A minibinder for a HicB family antitoxin

The target is a HicB family antitoxin from the Terrabacteria group, part of a bacterial type II toxin-antitoxin system. The chain shown may be only one domain of the protein.

Target sequence: MKTKTREAKTLKDYLKFQYPITLYPEIEGGYTVEIKELPGCITQGETLEEALEMIEDAKTAWITVNLELGNPIPLPSTERKYSGRFVVRLPSTLHQQLAEEAERNGVSLNQMVSTLLAERHGKNSRL

The site spans several strands, the loops around them and a neighboring helix. The binder is a helical miniprotein of 85 residues.

Starting sequence: QKKKKKTKKKRFSRRDIRVANFFLQLFLFFYKLIRKKAKKNGDEESLQEAKELLKFFLEGFKGDFSPDSFRDLFRKFRRLFFKLK

Backbone model:
Amino acid sequence: MKTKTREAKTLKDYLKFQYPITLYPEIEGGYTVEIKELPGCITQGETLEEALEMIEDAKTAWITVNLELGNPIPLPSTERKYSGRFVVRLPSTLHQQLAEEAERNGVSLNQMVSTLLAERHGKNSRL
Amino acid sequence: QKKKKKTKKKRFSRRDIRVANFFLQLFLFFYKLIRKKAKKNGDEESLQEAKELLKFFLEGFKGDFSPDSFRDLFRKFRRLFFKLK
């Protein structure tokens, strides 16, 4: 009865994710390897093969430790899902101007902002 | 001229990387042994103490690789391990 059910990801789930790795060949030979999205997940090997094995071990240990401690583990950028919802902080005067403009046009603030972002993004995509 | 920068994030030397990775593997090895023994004995206090030590290591691993700090943590892990029968 120790805990409620929750849909927590397990070590096995995290090991399926493809976190980008970064390799740094060293002038004296060997390689330093890190997973930038897992802060502190870094290792070194004398050969490329060894370095790749060592970073997989470091990734496993990193994730295991953070799961044991209950710390959040970042998803890799390749696994992000975009819900379409995010929080924006605006200067209060801009917030007021947009809200008043939305009211005058009979739309929600959210709809007005969505439209403005879409229009601006379309221009930048072509240029 | 301007942006010099940015983060003061500590850079890891090649030696610091080897030392940190060694301690990560060592502490995880001892933690797993302590967890197994503590669960077998029903000793939740030792398990909680081992988790606290692991937490302190992880915080140092992210920001500061002081050898003295890791040595102190290793002594505490070793003491906890030998306290379990």

All structures and binding effects here, however plausible, are computed rather than measured. Each step makes one or more swaps in the reference, the best design so far. This is initially the starting design, which has no reliably modelled position on the target.

The first step, Gln25His + Arg75Glu, leaves predicted binding about the same. It puts an imidazole in the binder's first helix and reverses a charge in the third. Neither design settles on the target, so there are no contacts to compare, and the reference stays.

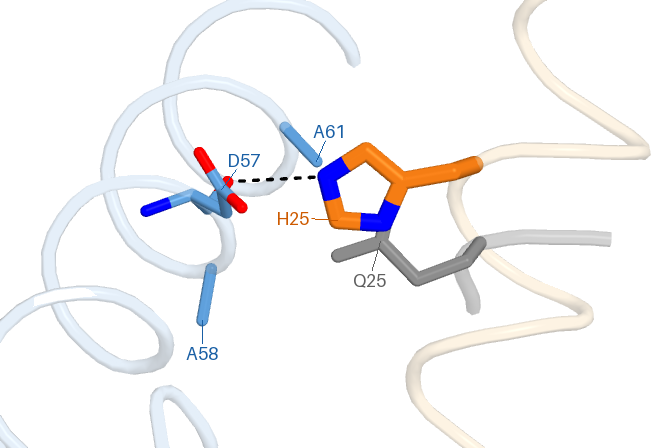
Gln25His near target Asp57, Ala58 and Ala61, with the old side chain gray, the new one orange and target residues blue. Only one of the repeated predictions is pictured each time, with dashes for its possible hydrogen bonds; only those that persist from model to model count as bonds in the text.

Gln25His alone is also computed to be neutral. The placement remains uncertain and the swap is dropped, but the result suggests that the previous pair hid no large opposing effects.

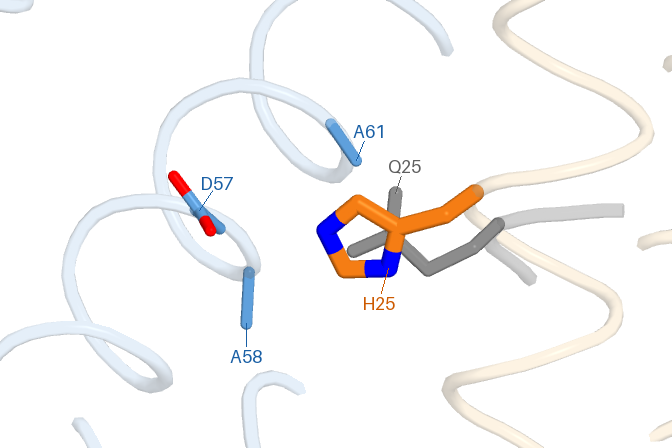
Gln25His beside target Asp57, Ala58 and Ala61.

Phe12Ile + Arg14Leu + Tyr31Arg is disfavored by the calculation. The binder loses an aromatic ring in the loop before its first helix, and within that helix a positive charge gives way to leucine while another replaces tyrosine. Without a dependable pose, contacts cannot explain the decline.

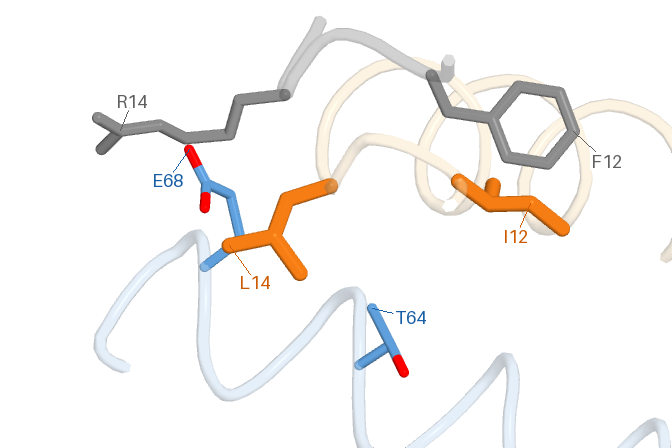
Arg14Leu and Phe12Ile with target Thr64 and Glu68, the old binder laid onto the new pose.

With Arg14Thr + Asn21Val, predicted binding is again weaker. Both new residues are branched at the beta carbon, which generally suits helices poorly, but the binding mode is too uncertain to assign a cause. The starting design remains the reference.

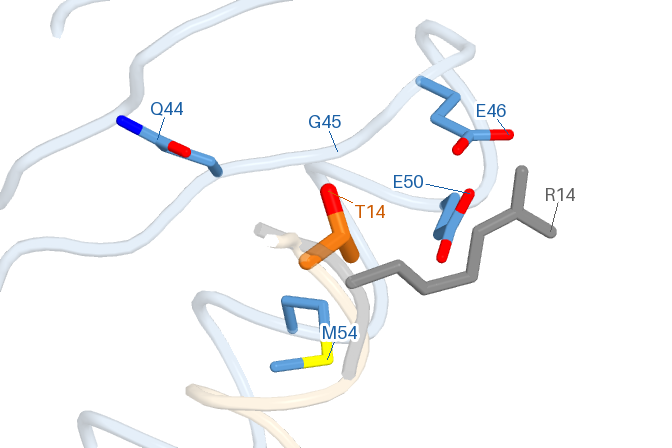
Arg14Thr with target Gln44, Glu46 and Met54, the old binder laid onto the new pose.

Arg14Lys + Leu58Asn is expected to be a stronger binder and becomes the reference. A well-defined complex now appears. Binder Lys14 lies against target Glu26, Glu28 and Gln44 and hydrogen bonds to the backbone of Gly29. Binder Asn58, in the second helix, rests on target Val65 and Leu69. An amine suits the acidic patch, although arginine is positive too, so charge alone is not the explanation. The two swaps share the credit.

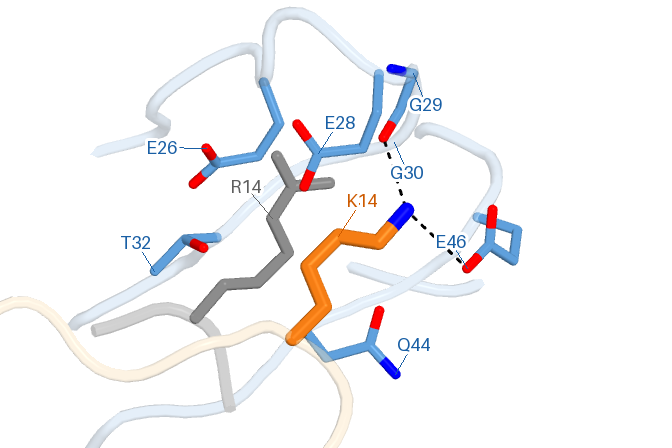
Arg14Lys among target Glu26, Glu28, Gly29, Gln44 and Glu46.

Lys9Glu + Ile17Ala + Glu52Gln + Arg79Ala is computed to be highly favorable, and all four swaps are kept. Of these binder positions, only 17 touches the target steadily. Isoleucine there meets target Ile42, Thr43 and Gln44, whereas alanine meets just the first two. Binder Phe12 gains contact with target Ile42, and binder Gln25 gains a hydrogen bond to the backbone of target Asp57. A smaller side chain may let the first helix sit closer to the strand, though the other swaps could also contribute.

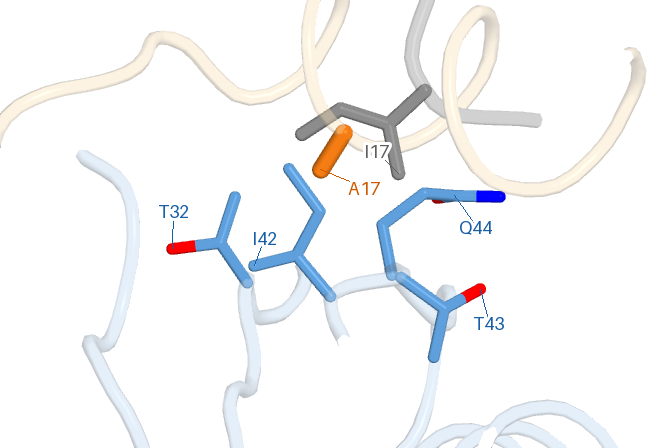
Ile17Ala facing target Ile42, Thr43 and Gln44.

Predicted binding is much weaker for Lys14Pro + Leu24Phe + Phe61His, which no longer has a defined pose. In the reference, binder Lys14 bonds to the backbone of target Gly29 and forms a salt bridge with Glu46, binder Leu24 touches target Ala61, and binder Phe61 covers target Gly40. Proline cannot supply lysine's polar bonds, and phenylalanine may crowd the target helix, but no single cause is isolated. The swaps are discarded.

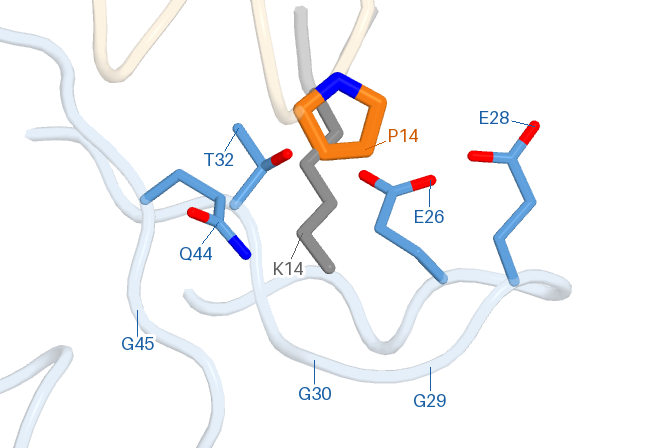
Lys14Pro near target Glu26, Glu28, Gly29 and Gln44.

The calculation favors Phe12Tyr + Lys32Met + Arg35Lys, which becomes the reference. Binder Phe12 reaches target Tyr24, Thr32, Glu34 and Ile42, while tyrosine retains only Ile42. Binder Lys32 merely grazes target Thr64, but methionine lies against Glu68. Binder Lys35 preserves arginine's salt bridge to that glutamate and also packs against it, while binder Leu54 loses contact with it. A closer fit around target Glu68 is a plausible, unproven source of the gain.

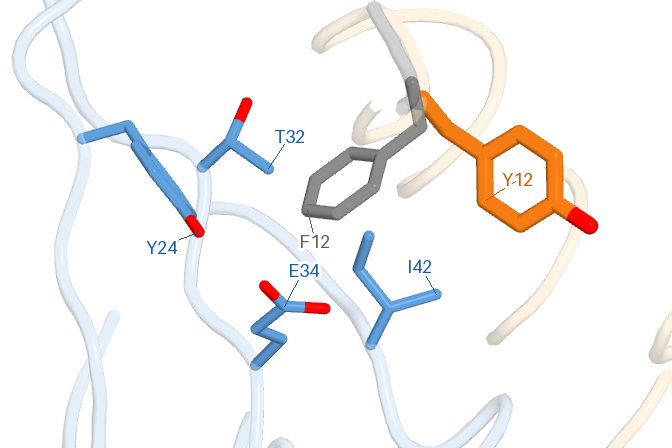
Phe12Tyr with target Tyr24, Thr32, Glu34 and Ile42.

Lys14Asn is expected to be a weaker binder and is set aside. Asparagine still touches target Glu26 and Gln44 and makes hydrogen bonds to Glu28 and Thr32. However, it gives up lysine's contact with target Tyr31, the bond to the Gly29 backbone and the Glu46 salt bridge. Binder Arg18 also leaves target Gln44. This single swap suggests that a short, neutral amide cannot replace lysine's combination of reach and charge.

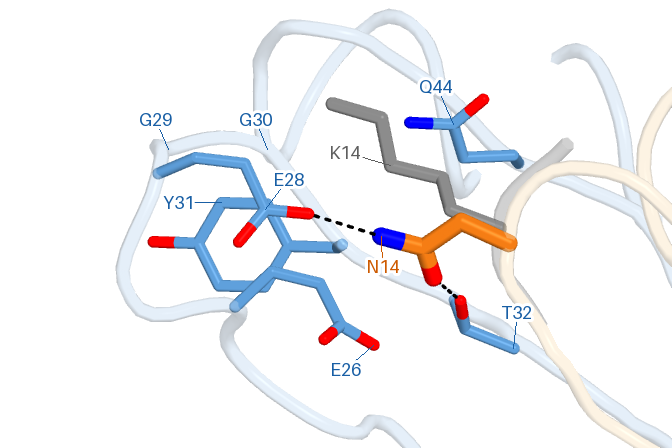
Lys14Asn among target Glu26, Glu28, Gly29, Thr32 and Gln44.

Phe61Arg makes little difference to predicted binding, so phenylalanine stays. The ring, on the binder's second helix, rests on target Gly40. Arginine instead hydrogen bonds to that glycine's backbone and leans on target Trp62. The new contacts may simply offset the lost ring packing and the cost of partly burying a charge.

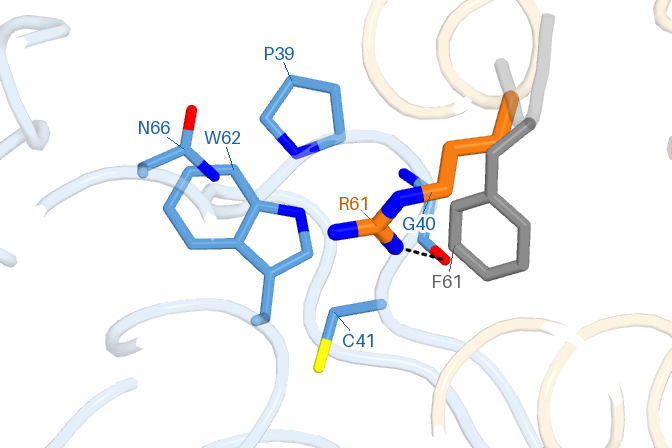
Phe61Arg near target Pro39, Gly40 and Trp62.

Arg18Gln + Asn58Leu is computed to be unfavorable and is not kept. Binder residue 18 touches target Gln44 either way. Leucine at binder position 58 keeps the contacts with target Val65 and Leu69 but cannot make the hydrogen bond that asparagine now forms with Asn66. That bond is a likely loss, although removing a positive charge near the acidic patch may matter too.

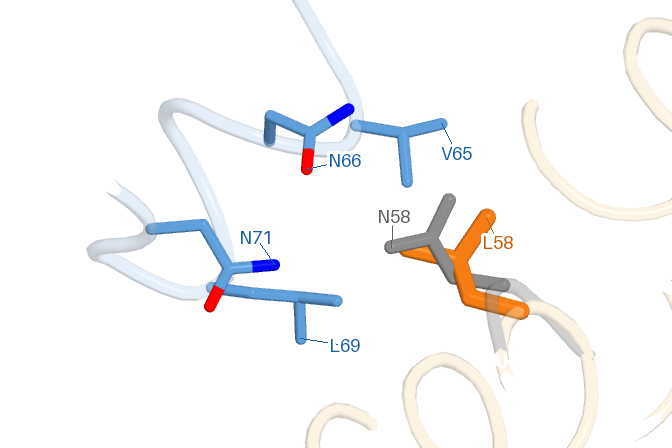
Asn58Leu beside target Val65, Asn66 and Leu69.

Leu28Ile + Leu54Val is strongly disfavored by the calculation, and the modelled complex loses its definition. In the reference, which stays, binder Leu28 sits on target Ala61, Thr64 and Val65, and binder Leu54 on Val65 and Leu69. Both replacements are hydrophobic, but they branch closer to the backbone, and valine is shorter. Shape and helix preference therefore seem to count alongside hydrophobicity.

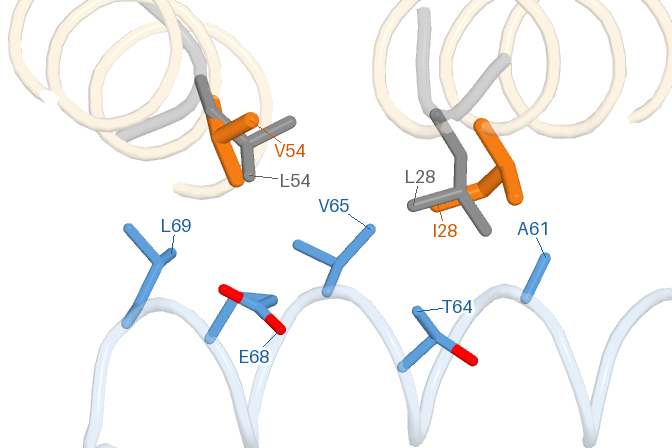
Leu28Ile and Leu54Val along target Ala61, Thr64, Val65 and Leu69.

Lys14Leu + Leu28Phe + Phe61Asn is expected to be a far weaker binder and is discarded. Binder Leu14 packs against target Gln44 and bonds to it through the backbone, but the links to Gly29 and Glu46 vanish. Binder Phe28 trades target Ala61 for Glu68, and binder Asn61 hardly reaches target Gly40. Elsewhere, binder Asn21 exchanges target Thr43 for Ala58, binder Leu24 gains target Val65, and binder Gln25 bonds to target Asp57 but no longer to its backbone. The first helix appears to shift, though any of the swaps could account for the decline.

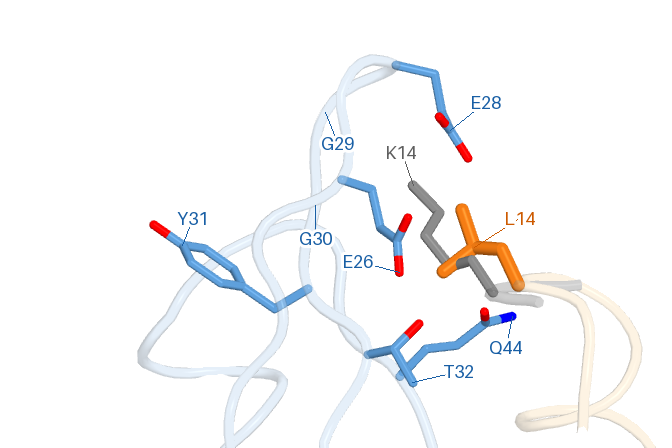
Lys14Leu near target Glu26, Glu28, Gly29 and Gln44.

With Phe61Leu, predicted binding is stronger, and the swap is carried forward. Leucine covers target Gly40 as phenylalanine does, so the visible gains lie elsewhere. Binder Lys62 now packs against target Trp62 and hydrogen bonds to Asn66, and binder Asn21 reaches target Ala58. A less bulky hydrophobic group probably lets its neighbors settle more closely.

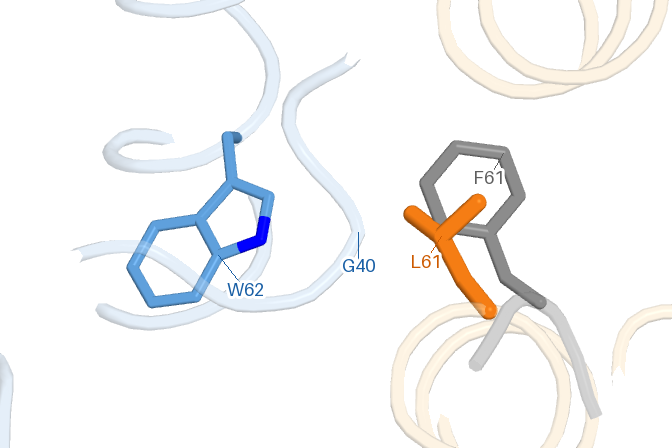
Phe61Leu beside target Gly40 and Trp62.

Ala17Ser + Arg18Gln + Ala20Gln + Lys62Glu is computed to be very unfavorable and leaves no trustworthy pose. Polar groups replace the binder alanines that face target Ile42, and Arg18, which lies on target Gln44, loses its charge. Glutamate at binder position 62 cannot donate lysine's hydrogen bond to target Asn66 and offers less hydrocarbon to Pro39 and Trp62. These effects cannot be separated, and the reference stands.

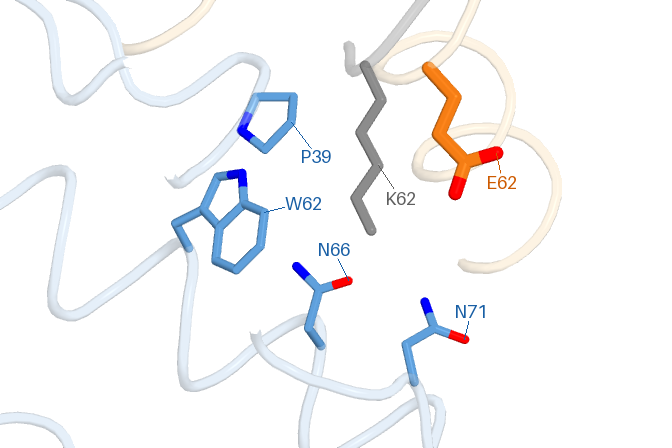
Lys62Glu with target Pro39, Trp62 and Asn66, the variant laid onto the earlier design's pose.

Lys55Ala + Asp72Ala leaves predicted binding essentially unchanged and is not adopted. Alanine at binder position 55 still touches target Leu69, suggesting that lysine's full length is dispensable, and position 72 makes no lasting contact. Binder Arg11 takes over from Lys10 at target Tyr24 and Glu26, while binder Asn21 slips off target Ala58.

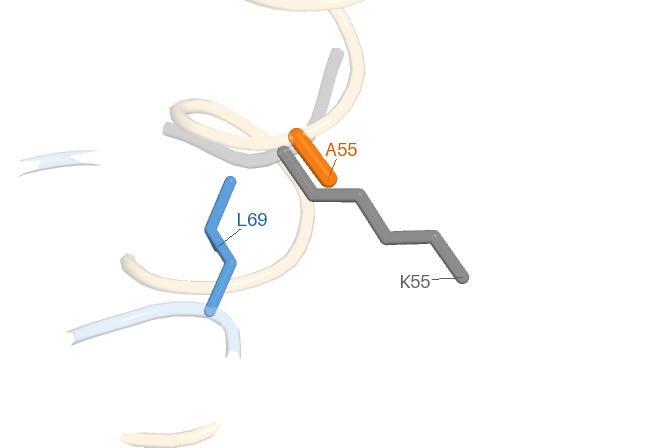
Lys55Ala next to target Leu69.

The best design is the reference established by Phe61Leu. It carries Lys9Glu + Phe12Tyr + Arg14Lys + Ile17Ala + Lys32Met + Arg35Lys + Glu52Gln + Leu58Asn + Phe61Leu + Arg79Ala. It has a confidently modelled interface and is expected to be a far stronger binder than the starting design.

Final sequence: QKKKKKTKEKRYSKRDARVANFFLQLFLFFYMLIKKKAKKNGDEESLQEAKQLLKFFNEGLKGDFSPDSFRDLFRKFRALFFKLK

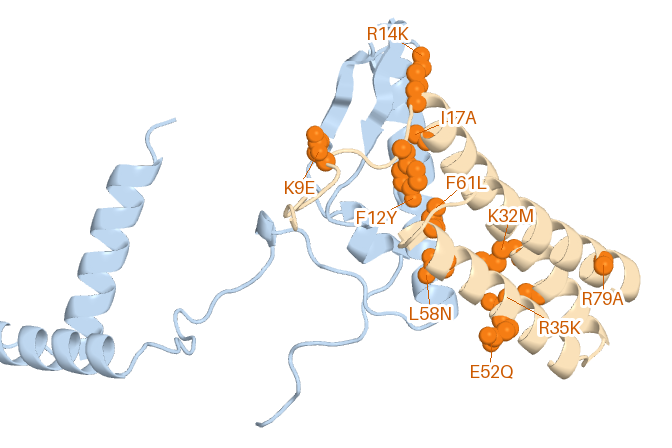
The whole final complex, with the target pale blue, the binder pale orange and side chains that differ from the start as orange spheres.

The predictions favor a binder with a nonpolar center and well-placed polar groups around it. In the center, they favor leucines at binder positions 24, 28 and 54 against the target helix from Ala58 to Leu69, a small residue at 17 over target Ile42 and Thr43, and leucine at 61 over target Gly40. At the edges, they favor lysine at binder position 14 for the target's Gly29 backbone and Glu46, Asn58 and Lys62 as partners for target Asn66, and Met32 and Lys35 beside target Glu68. Binder Asn21 and Gln25 add hydrogen bonds to target Thr43 and Asp57.

The predictions argue against neutral replacements for binder Lys14, beta-branched or aromatic substitutes for the central leucines, polar groups at 17 and 20, loss of Arg18 and an acid at 62. Only the preferences at positions 14 and 61 are isolated by single swaps; the others are inferred from combined changes and modelled contacts.